Student: The target is human eukaryotic translation initiation factor 6: MAVRASFENNCEIGCFAKLTNTYCLVAIGGSENFYSVFEGELSDTIPVVHASIAGCRIIGRMCVGNRHGLLVPNNTTDQELQHIRNSLPDTVQIRRVEERLSALGNVTTCNDYVALVHPDLDRETEEILADVLKVEVFRQTVADQVLVGSYCVFSNQGGLVHPKTSIEDQDELSSLLQVPLVAGTVNRGSEVIAAGMVVNDWCAFCGLDTTSTELSVVESVFKLNEAQPSTIATSMRDSLIDSLT

The starting minibinder is: MKFSKDMSLEEFKEYLEELAEEMDDEDAIEKAYMVFERLLGDPDNTPEQRRLMVYGANFFFNLLMERRR

Predicted structure:
Amino acid sequence: MAVRASFENNCEIGCFAKLTNTYCLVAIGGSENFYSVFEGELSDTIPVVHASIAGCRIIGRMCVGNRHGLLVPNNTTDQELQHIRNSLPDTVQIRRVEERLSALGNVTTCNDYVALVHPDLDRETEEILADVLKVEVFRQTVADQVLVGSYCVFSNQGGLVHPKTSIEDQDELSSLLQVPLVAGTVNRGSEVIAAGMVVNDWCAFCGLDTTSTELSVVESVFKLNEAQPSTIATSMRDSLIDSLT
Amino acid sequence: MKFSKDMSLEEFKEYLEELAEEMDDEDAIEKAYMVFERLLGDPDNTPEQRRLMVYGANFFFNLLMERRR
């Protein structure tokens, strides 16, 4: 299921959330509508944790994580870290990391098996990523851009990459990631896909400016429509009709 | 000095440094970061303009982290 959301009228909702298959972080200081959208889709399945990192709300750019772990900047306070640790499953390892290159979420991106990172990422950060997130790490660009965490989003089912990514590069990335990729946008043509959305294997949240066409592409490439409640209800109705005839 | 998407990178660096001297709260810095995050996504950016937007986003992110250390 792909749904639209905003964070206090901001469509760059990927800056204010981090979504995995076992937990979701959402920034403090948002509206009830923002939290209702996320909690409505996720709370029955995974925890939705209201958090800040170093007192900042742009948590989606400040951290990187998957089902196995979460990396946060060194200046994450002990109180923030303890809150996150108390709220997440015990199986999620949380580790502080110092990366001076840029925001973790802009220079890294991952699913549960593979990470893409900025070519100049510190080797210590690369080692921590591999250890904590249990991923194989590849130094890459996306559409000749080094901010791979800004321009690429992928789950274990599929991915969306910068619209100017060549077919050749899409094929290479898809081979590394072992998922199908589509070049596209969110938020009505924004190329910064990861700032505009978050996704796991069964749910996606996109900014309010996201068009119906963009949302349809997200639902398709991430395979989000395969287990919808409406499909179940239709199947029951058809079965009943058959039994009456 | 006034912002322009057509500035050279060196002019833009000077502009950001001057702007940052006037910024006195972390909420303003966070909002500046969000402006450049949105501008990075503009499909009409030239490659040169995109480099400025990347620099701006990184600049304000690093400034925010320096203020939070």
């Amino acid at each position: 299921m792909a749904v639209r959301a905003s964070f206090e009228n901001n469509c760059e909702i990927g800056c204010f959330a981090k979504l995995t298959n076992t937990y979701c972080l959402v920034a403090i200081g948002g509206s009830e509508n923002f939290y209702s959208v996320f909690e409505g889709e996720l709370s029955d399945t995974i925890p939705v944790v209201h958090a800040s990192i170093a007192g900042c709300r742009i948590i989606g750019r400040m951290c990187v994580g998957n089902r196995h772990g979460l990396l946060v900047p060194n200046n994450t306070t002990d109180q923030e870290l303890q809150h996150i640790r108390n709220s997440l499953p015990d199986t999620v390892q949380i580790r502080r990391v110092e990366e001076r290159l840029s925001a973790l979420g802009n220079v890294t991106t991952c699913n549960d098996y593979v990470a893409l990172v900025h070519p100049d990422l510190d080797r210590e950060t690369e080692e921590i990523l591999a250890d904590v997130l249990k991923v194989e790490v590849f130094r890459q660009t996306v559409a000749d851009q080094v901010l791979v965490g800004s321009y690429c989003v992928f789950s274990n089912q599929g991915g969306l990459v910068h619209p100017k990514t060549s077919i050749e590069d899409q094929d290479e990335l898809s081979s590394l990631l072992q998922v199908p990729l589509v070049a596209g946008t969110v938020n009505r043509g924004s190329e910064v896909i990861a700032a505009g959305m978050v996704v796991n294997d069964w749910c996606a949240f996109c900014g309010l400016d996201t068009t119906s066409t963009e949302l349809s592409v997200v639902e398709s490439v991430f395979k989000l429509n395969e287990a919808q409640p409406s499909t179940i209800a239709t199947s029951m109705r058809d079965s009943l009709i058959d039994s009456l005839t | 000095m006034k912002f322009s998407k057509d500035m050279s990178l060196e002019e833009f660096k000077e502009y950001l440094e001057e702007l940052a001297e006037e910024m006195d709260d972390e909420d303003a810095i966070e909002k500046a970061y969000m402006v450049f995050e949105r501008l990075l996504g503009d499909p009409d950016n030239t490659p040169e303009q995109r480099r400025l937007m990347v620099y701006g986003a990184n600049f304000f992110f690093n400034l925010l982290m320096e203020r939070r250390r």

All structures and binding effects here are computed, with none tested experimentally.

In the binder, Met1 and Lys31 have no steady contacts, while Met34 lies against target Glu12, Cys15, Phe16 and Ile58. Is M1R/K31E/M34V likely to strengthen binding?

Tutor: Yes, a large gain is predicted, making this mutant the baseline. Val34 keeps target Glu12 and Phe16, while Arg1 and Glu31 find no steady partners. Compact valine may fit better, though no change is tested alone.

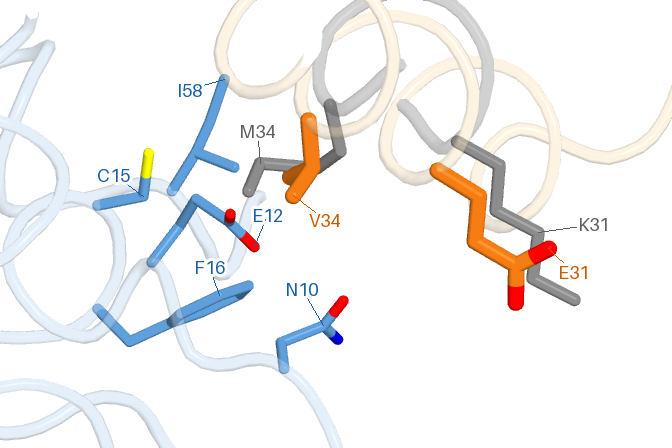
M34V and K31E near target Glu12, Cys15 and Phe16, with old side chains gray, new ones orange and target residues blue. Here and below, any dashes link polar atoms that lie close in one sampled model; the description keeps to bonds found in a majority of the models.

Student: Binder Glu26 has no steady contact, Asp27 grazes target Arg57, and Glu37 meets target Cys15, Ala195 and Asn106. Does E26N/D27E/E37F make the binder stickier?

Tutor: No, it is modeled as less sticky. Glu27 forms a salt bridge with target Arg57 but approaches negative Glu8. Phe37 spreads onto target Arg61, Ser150 and Val192, losing the hydrogen bond to Asn106. A ring may suit this partly polar patch poorly.

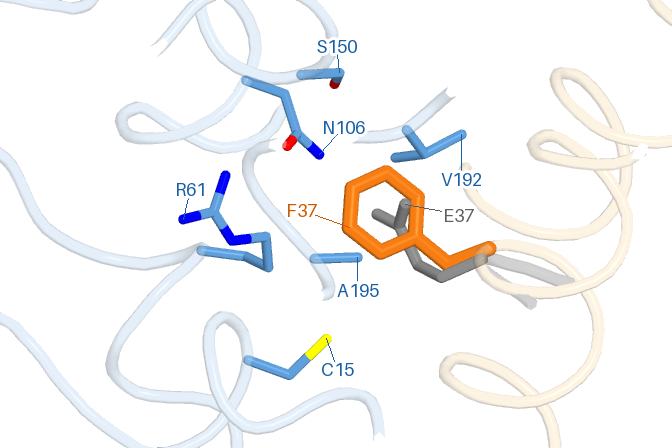
E37F among target Cys15, Arg61, Asn106 and Val192.

Student: Binder Glu30 bonds to target Arg57's charged group and backbone, Arg50 sits near target Lys164, and Arg69 brushes target Asn75. Would E30W/R50N/R69S strengthen the grip?

Tutor: No, the predicted grip is far weaker. The binder cannot be placed reliably, so its new contacts are unknown. Losing Glu30's charge pairing is a plausible cause.

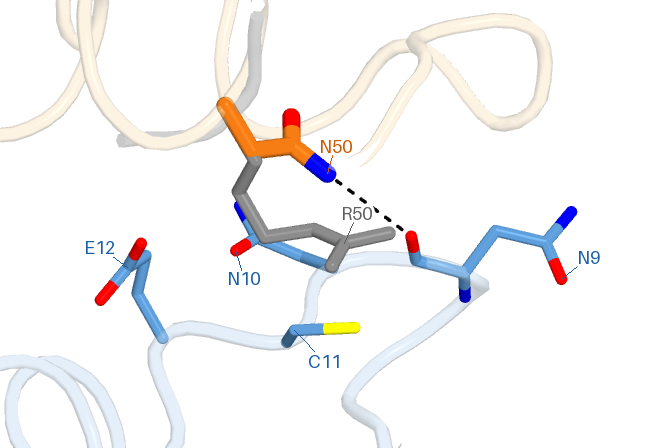
R50N, with the old binder laid onto the new pose, near target Asn10 and Glu12.

Student: Binder Asp27 grazes target Arg57, Arg50 neighbors target Lys164, and Phe61 rests on target Ser102 and Ala103. True or false: D27E/R50K/F61Y would cost some binding.

Tutor: False; it gains predicted binding and becomes the baseline. Glu27 leans on target Arg57, Lys50 pairs with target Glu191, and Tyr61 keeps target Ala103. Binder Met65 also reaches target Pro73 and Asn75. The added salt bridge and packing may both help.

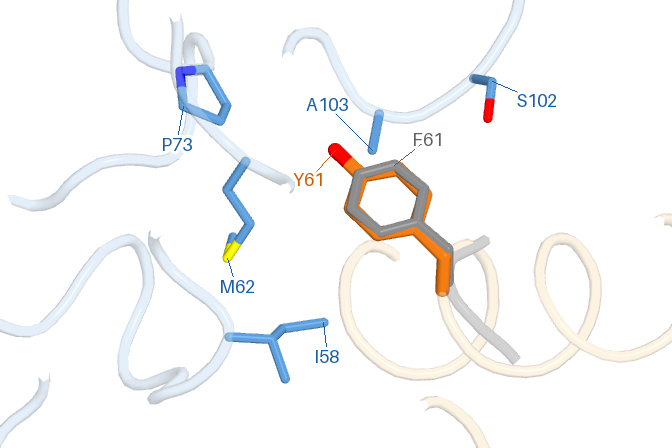
F61Y beside target Met62, Ser102 and Ala103.

Student: Binder Val54 touches target Leu147, Asn58 hydrogen-bonds to target Ser102, and Arg68 lies along target Ala54 and Gly55. How does binding shift, if at all, with V54A/N58D/R68N?

Tutor: It hardly shifts in the prediction, so the baseline stays. Ala54 in the binder loses target Leu147, but Asp58 and Asn68 preserve hydrogen bonds to target Ser102 and the Ala54 backbone, perhaps explaining the tolerance.

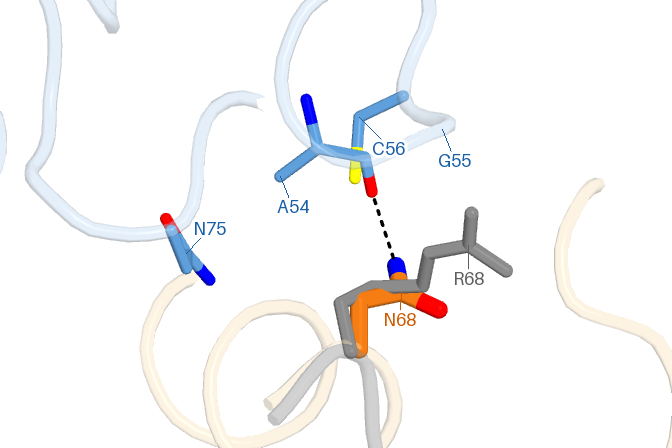
R68N near target Ala54, Gly55 and Cys56.

Student: Binder Glu27, Leu40 and Tyr61 sit against target Arg57, Val192 and Ala103, respectively. Is E27D/L40A/Y61L deleterious to binding?

Tutor: Yes, it is predicted to be severely deleterious. Asp27 loses its contact, Ala40 only skims target Glu191 and Val192, and Leu61 still meets target Ala103. The smaller side chains probably leave the interface underfilled.

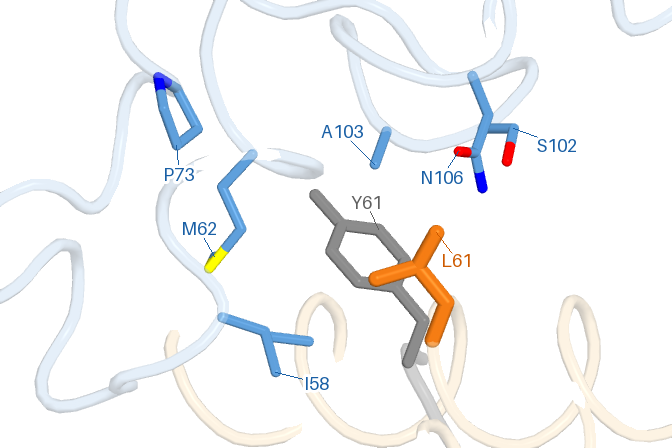
Y61L near target Ile58, Met62 and Ala103.

Student: Binder Glu30 pairs with target Arg57, Gly41 bonds backbone to backbone with target Glu191, and Leu64 covers target Cys56 and Ile58. Is E30Q/G41R/L64M likely to strengthen binding?

Tutor: No, a great weakening is expected. Gln30 keeps the backbone hydrogen bond but loses the salt bridge, while Met64 packs as leucine does. Arg41 trades its backbone bond for contacts including salt bridges to target Glu12 and Asp209, which apparently cannot compensate.

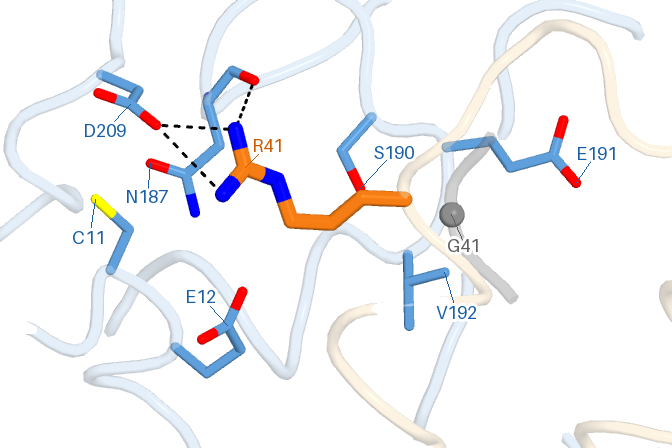
G41R among target Glu12, Asn187, Glu191 and Asp209.

Student: Binder Glu30 and Gly41 hold target Arg57 and Glu191, and Met65 contacts target Met62, Pro73 and Asn75. Does E30F/G41S/M65I make the binder stickier?

Tutor: No, it is computed to be far less sticky, with no dependable placement. Phenylalanine cannot replace Glu30's charge, though the other changes may also hurt.

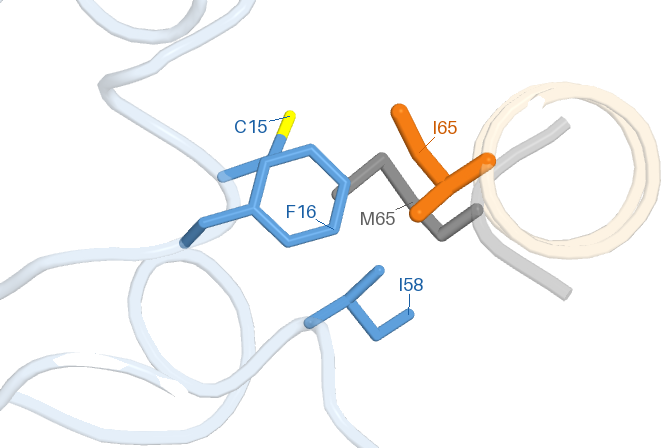
M65I, with the old binder laid onto the new pose, near target Cys15, Phe16 and Ile58.

Student: Binder Glu30, Asn58 and Arg68 hydrogen-bond to target Arg57, Ser102 and Ala54, respectively. Would E30D/N58I/R68N tighten the grip?

Tutor: No, the modeled grip weakens sharply, and the arrangement is too uncertain to read contacts. Aspartate keeps the charge but may fall short of target Arg57, and isoleucine's side chain cannot hydrogen-bond.

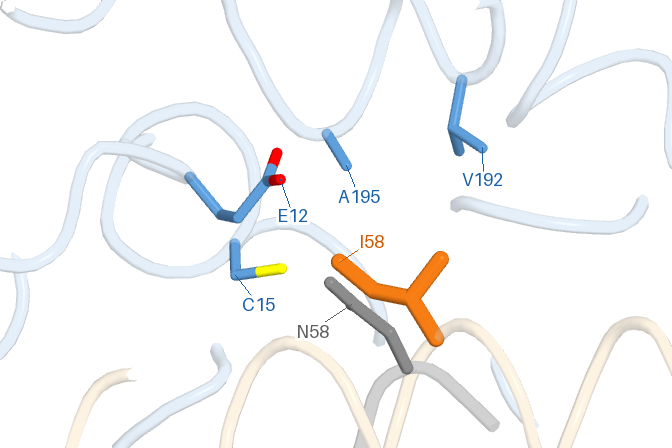
N58I, with the old binder laid onto the new pose, near target Cys15, Val192 and Ala195.

Student: Binder Glu26 lacks a steady partner, Leu64 covers target Cys56 and Ile58, and Arg68 meets target Ala54 and Gly55. True or false: E26H/L64I/R68Y would cost some binding.

Tutor: False; predicted binding is roughly retained, and the baseline stands. His26 bonds to target Gly55's backbone, Ile64 keeps leucine's partners, and Tyr68's backbone bonds to target Asn75. These new bonds may offset the loss of Arg68's contacts and some binder Met65 packing.

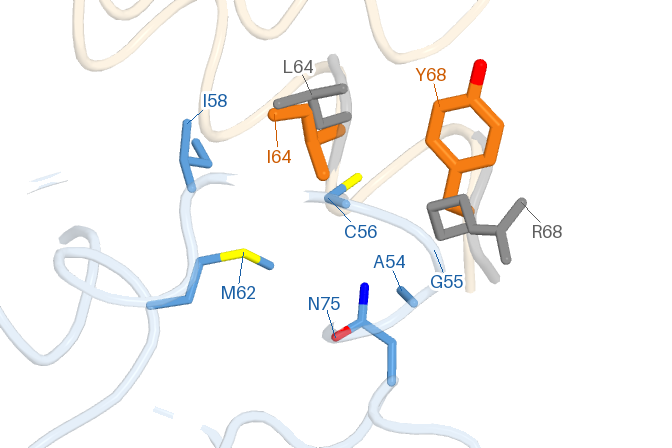
R68Y and L64I near target Gly55, Cys56, Ile58 and Asn75.

Student: Binder Glu30, Gly41 and Tyr61 engage target Arg57, Glu191 and Ala103, respectively. Can you tell me how binding shifts, if at all, with E30Q/G41H/Y61T?

Tutor: It shifts steeply downward in the prediction, leaving no trustworthy picture of the complex. Removing a charge, crowding the glycine site and losing a ring could each contribute.

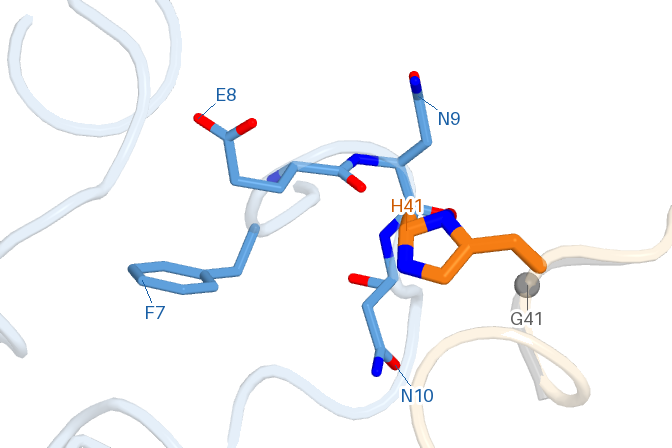
G41H, with the old binder laid onto the new pose, near target Phe7, Glu8 and Asn10.

Student: Binder Arg38 bonds to target Asn10 and pairs with Glu12, while binder Leu64 and Met65 cover target Cys56, Ile58, Met62, Pro73 and Asn75. Is R38S/L64A/M65S deleterious?

Tutor: Yes, it is predicted to be deleterious. Ser38 hydrogen-bonds to target Glu12 without a salt bridge, Ala64 makes only glancing contact, and Ser65 retains just a backbone bond to target Asn75. Lost charge pairing and hydrophobic burial probably both matter.

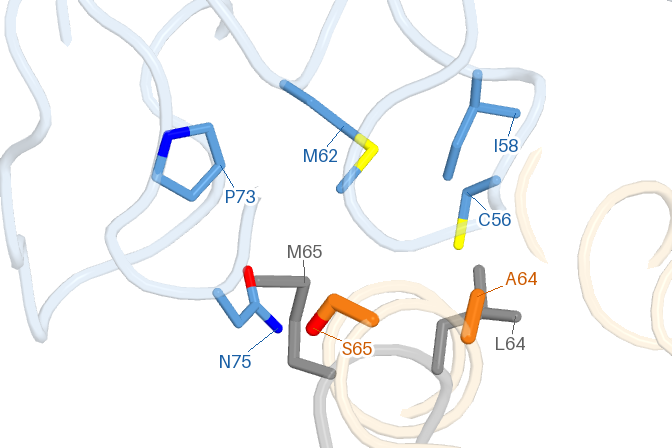
M65S and L64A near target Cys56, Ile58, Met62 and Pro73.

Student: Binder Arg38 and Lys50 pair with target Glu12 and Glu191, and Asn58 bonds to target Ser102. Is R38N/K50N/N58H likely to strengthen binding?

Tutor: No, weaker binding is expected. Asn38 hydrogen-bonds to target Glu12 and His58 to target Leu101's backbone, while Asn50 has no steady partner. Neutral side chains seem poor substitutes for the salt bridges.

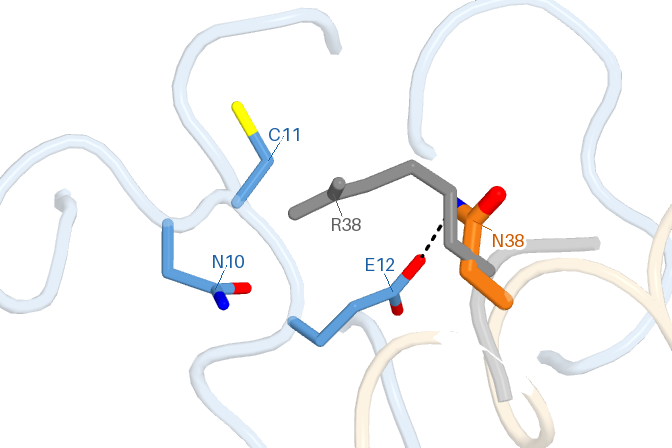
R38N beside target Asn10, Cys11 and Glu12.

Student: Binder Glu26 has no steady contact, Asn58 bonds to target Ser102, and Arg68 lies along target Ala54 and Gly55. Does E26N/N58D/R68N make the binder stickier?

Tutor: Yes, it is modeled as stickier and becomes the baseline. Asn26 hydrogen-bonds to target Gly55's backbone, Asp58 keeps target Ser102, and Asn68 only brushes the surface. Since N58D/R68N is about neutral alongside V54A, the gain plausibly reflects adding Asn26, keeping Val54, or both.

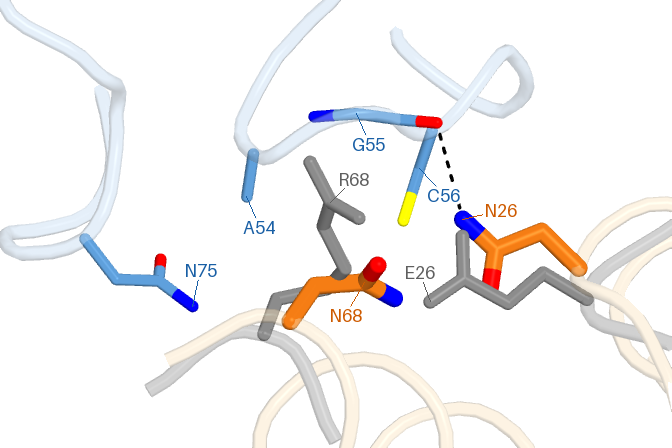
R68N and E26N near target Ala54, Gly55, Cys56 and Asn75.

Student: Which design is best overall?

Tutor: This mutant, predicted to bind far better than the start, carries M1R/E26N/D27E/K31E/M34V/R50K/N58D/F61Y/R68N: RKFSKDMSLEEFKEYLEELAEEMDDNEAIEEAYVVFERLLGDPDNTPEQKRLMVYGADFFYNLLMERNR

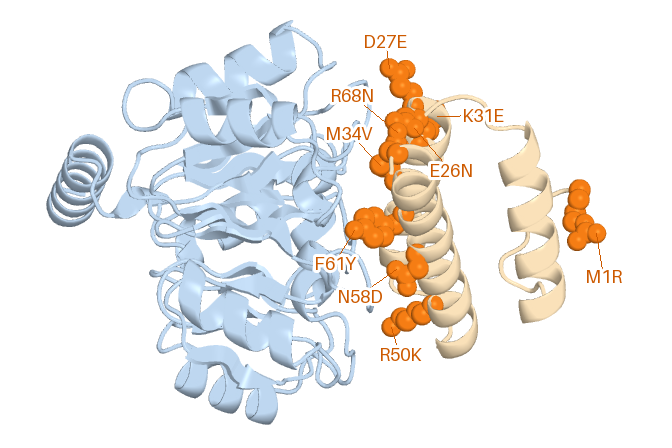
The final complex, with the target pale blue, the binder pale orange and side chains differing from the start as orange spheres.

Student: What does this target want from a binder?

Tutor: The predictions favor complementary charges: binder Glu30, Arg38 and Lys50 facing target Arg57, Glu12 and Glu191. Every mutant replacing Glu30 fares far worse, although each includes other changes.

For packing, they favor compact Val34 against target Phe16, Leu40 against target Val192, Glu27 along target Arg57, an aromatic residue at 61, and sizable hydrophobic side chains at 64 and 65 over target Ile58 and Met62. Small hydrogen-bonding residues suit binder positions 26 and 58, while 68 tolerates variety. Gly41 seems worth keeping for its backbone bond, though it only ever changes together with Glu30.

They argue against neutralizing the salt bridges, trimming binder positions 40, 64 and 65 to tiny side chains and, tentatively, adding bulk at 37 or 41.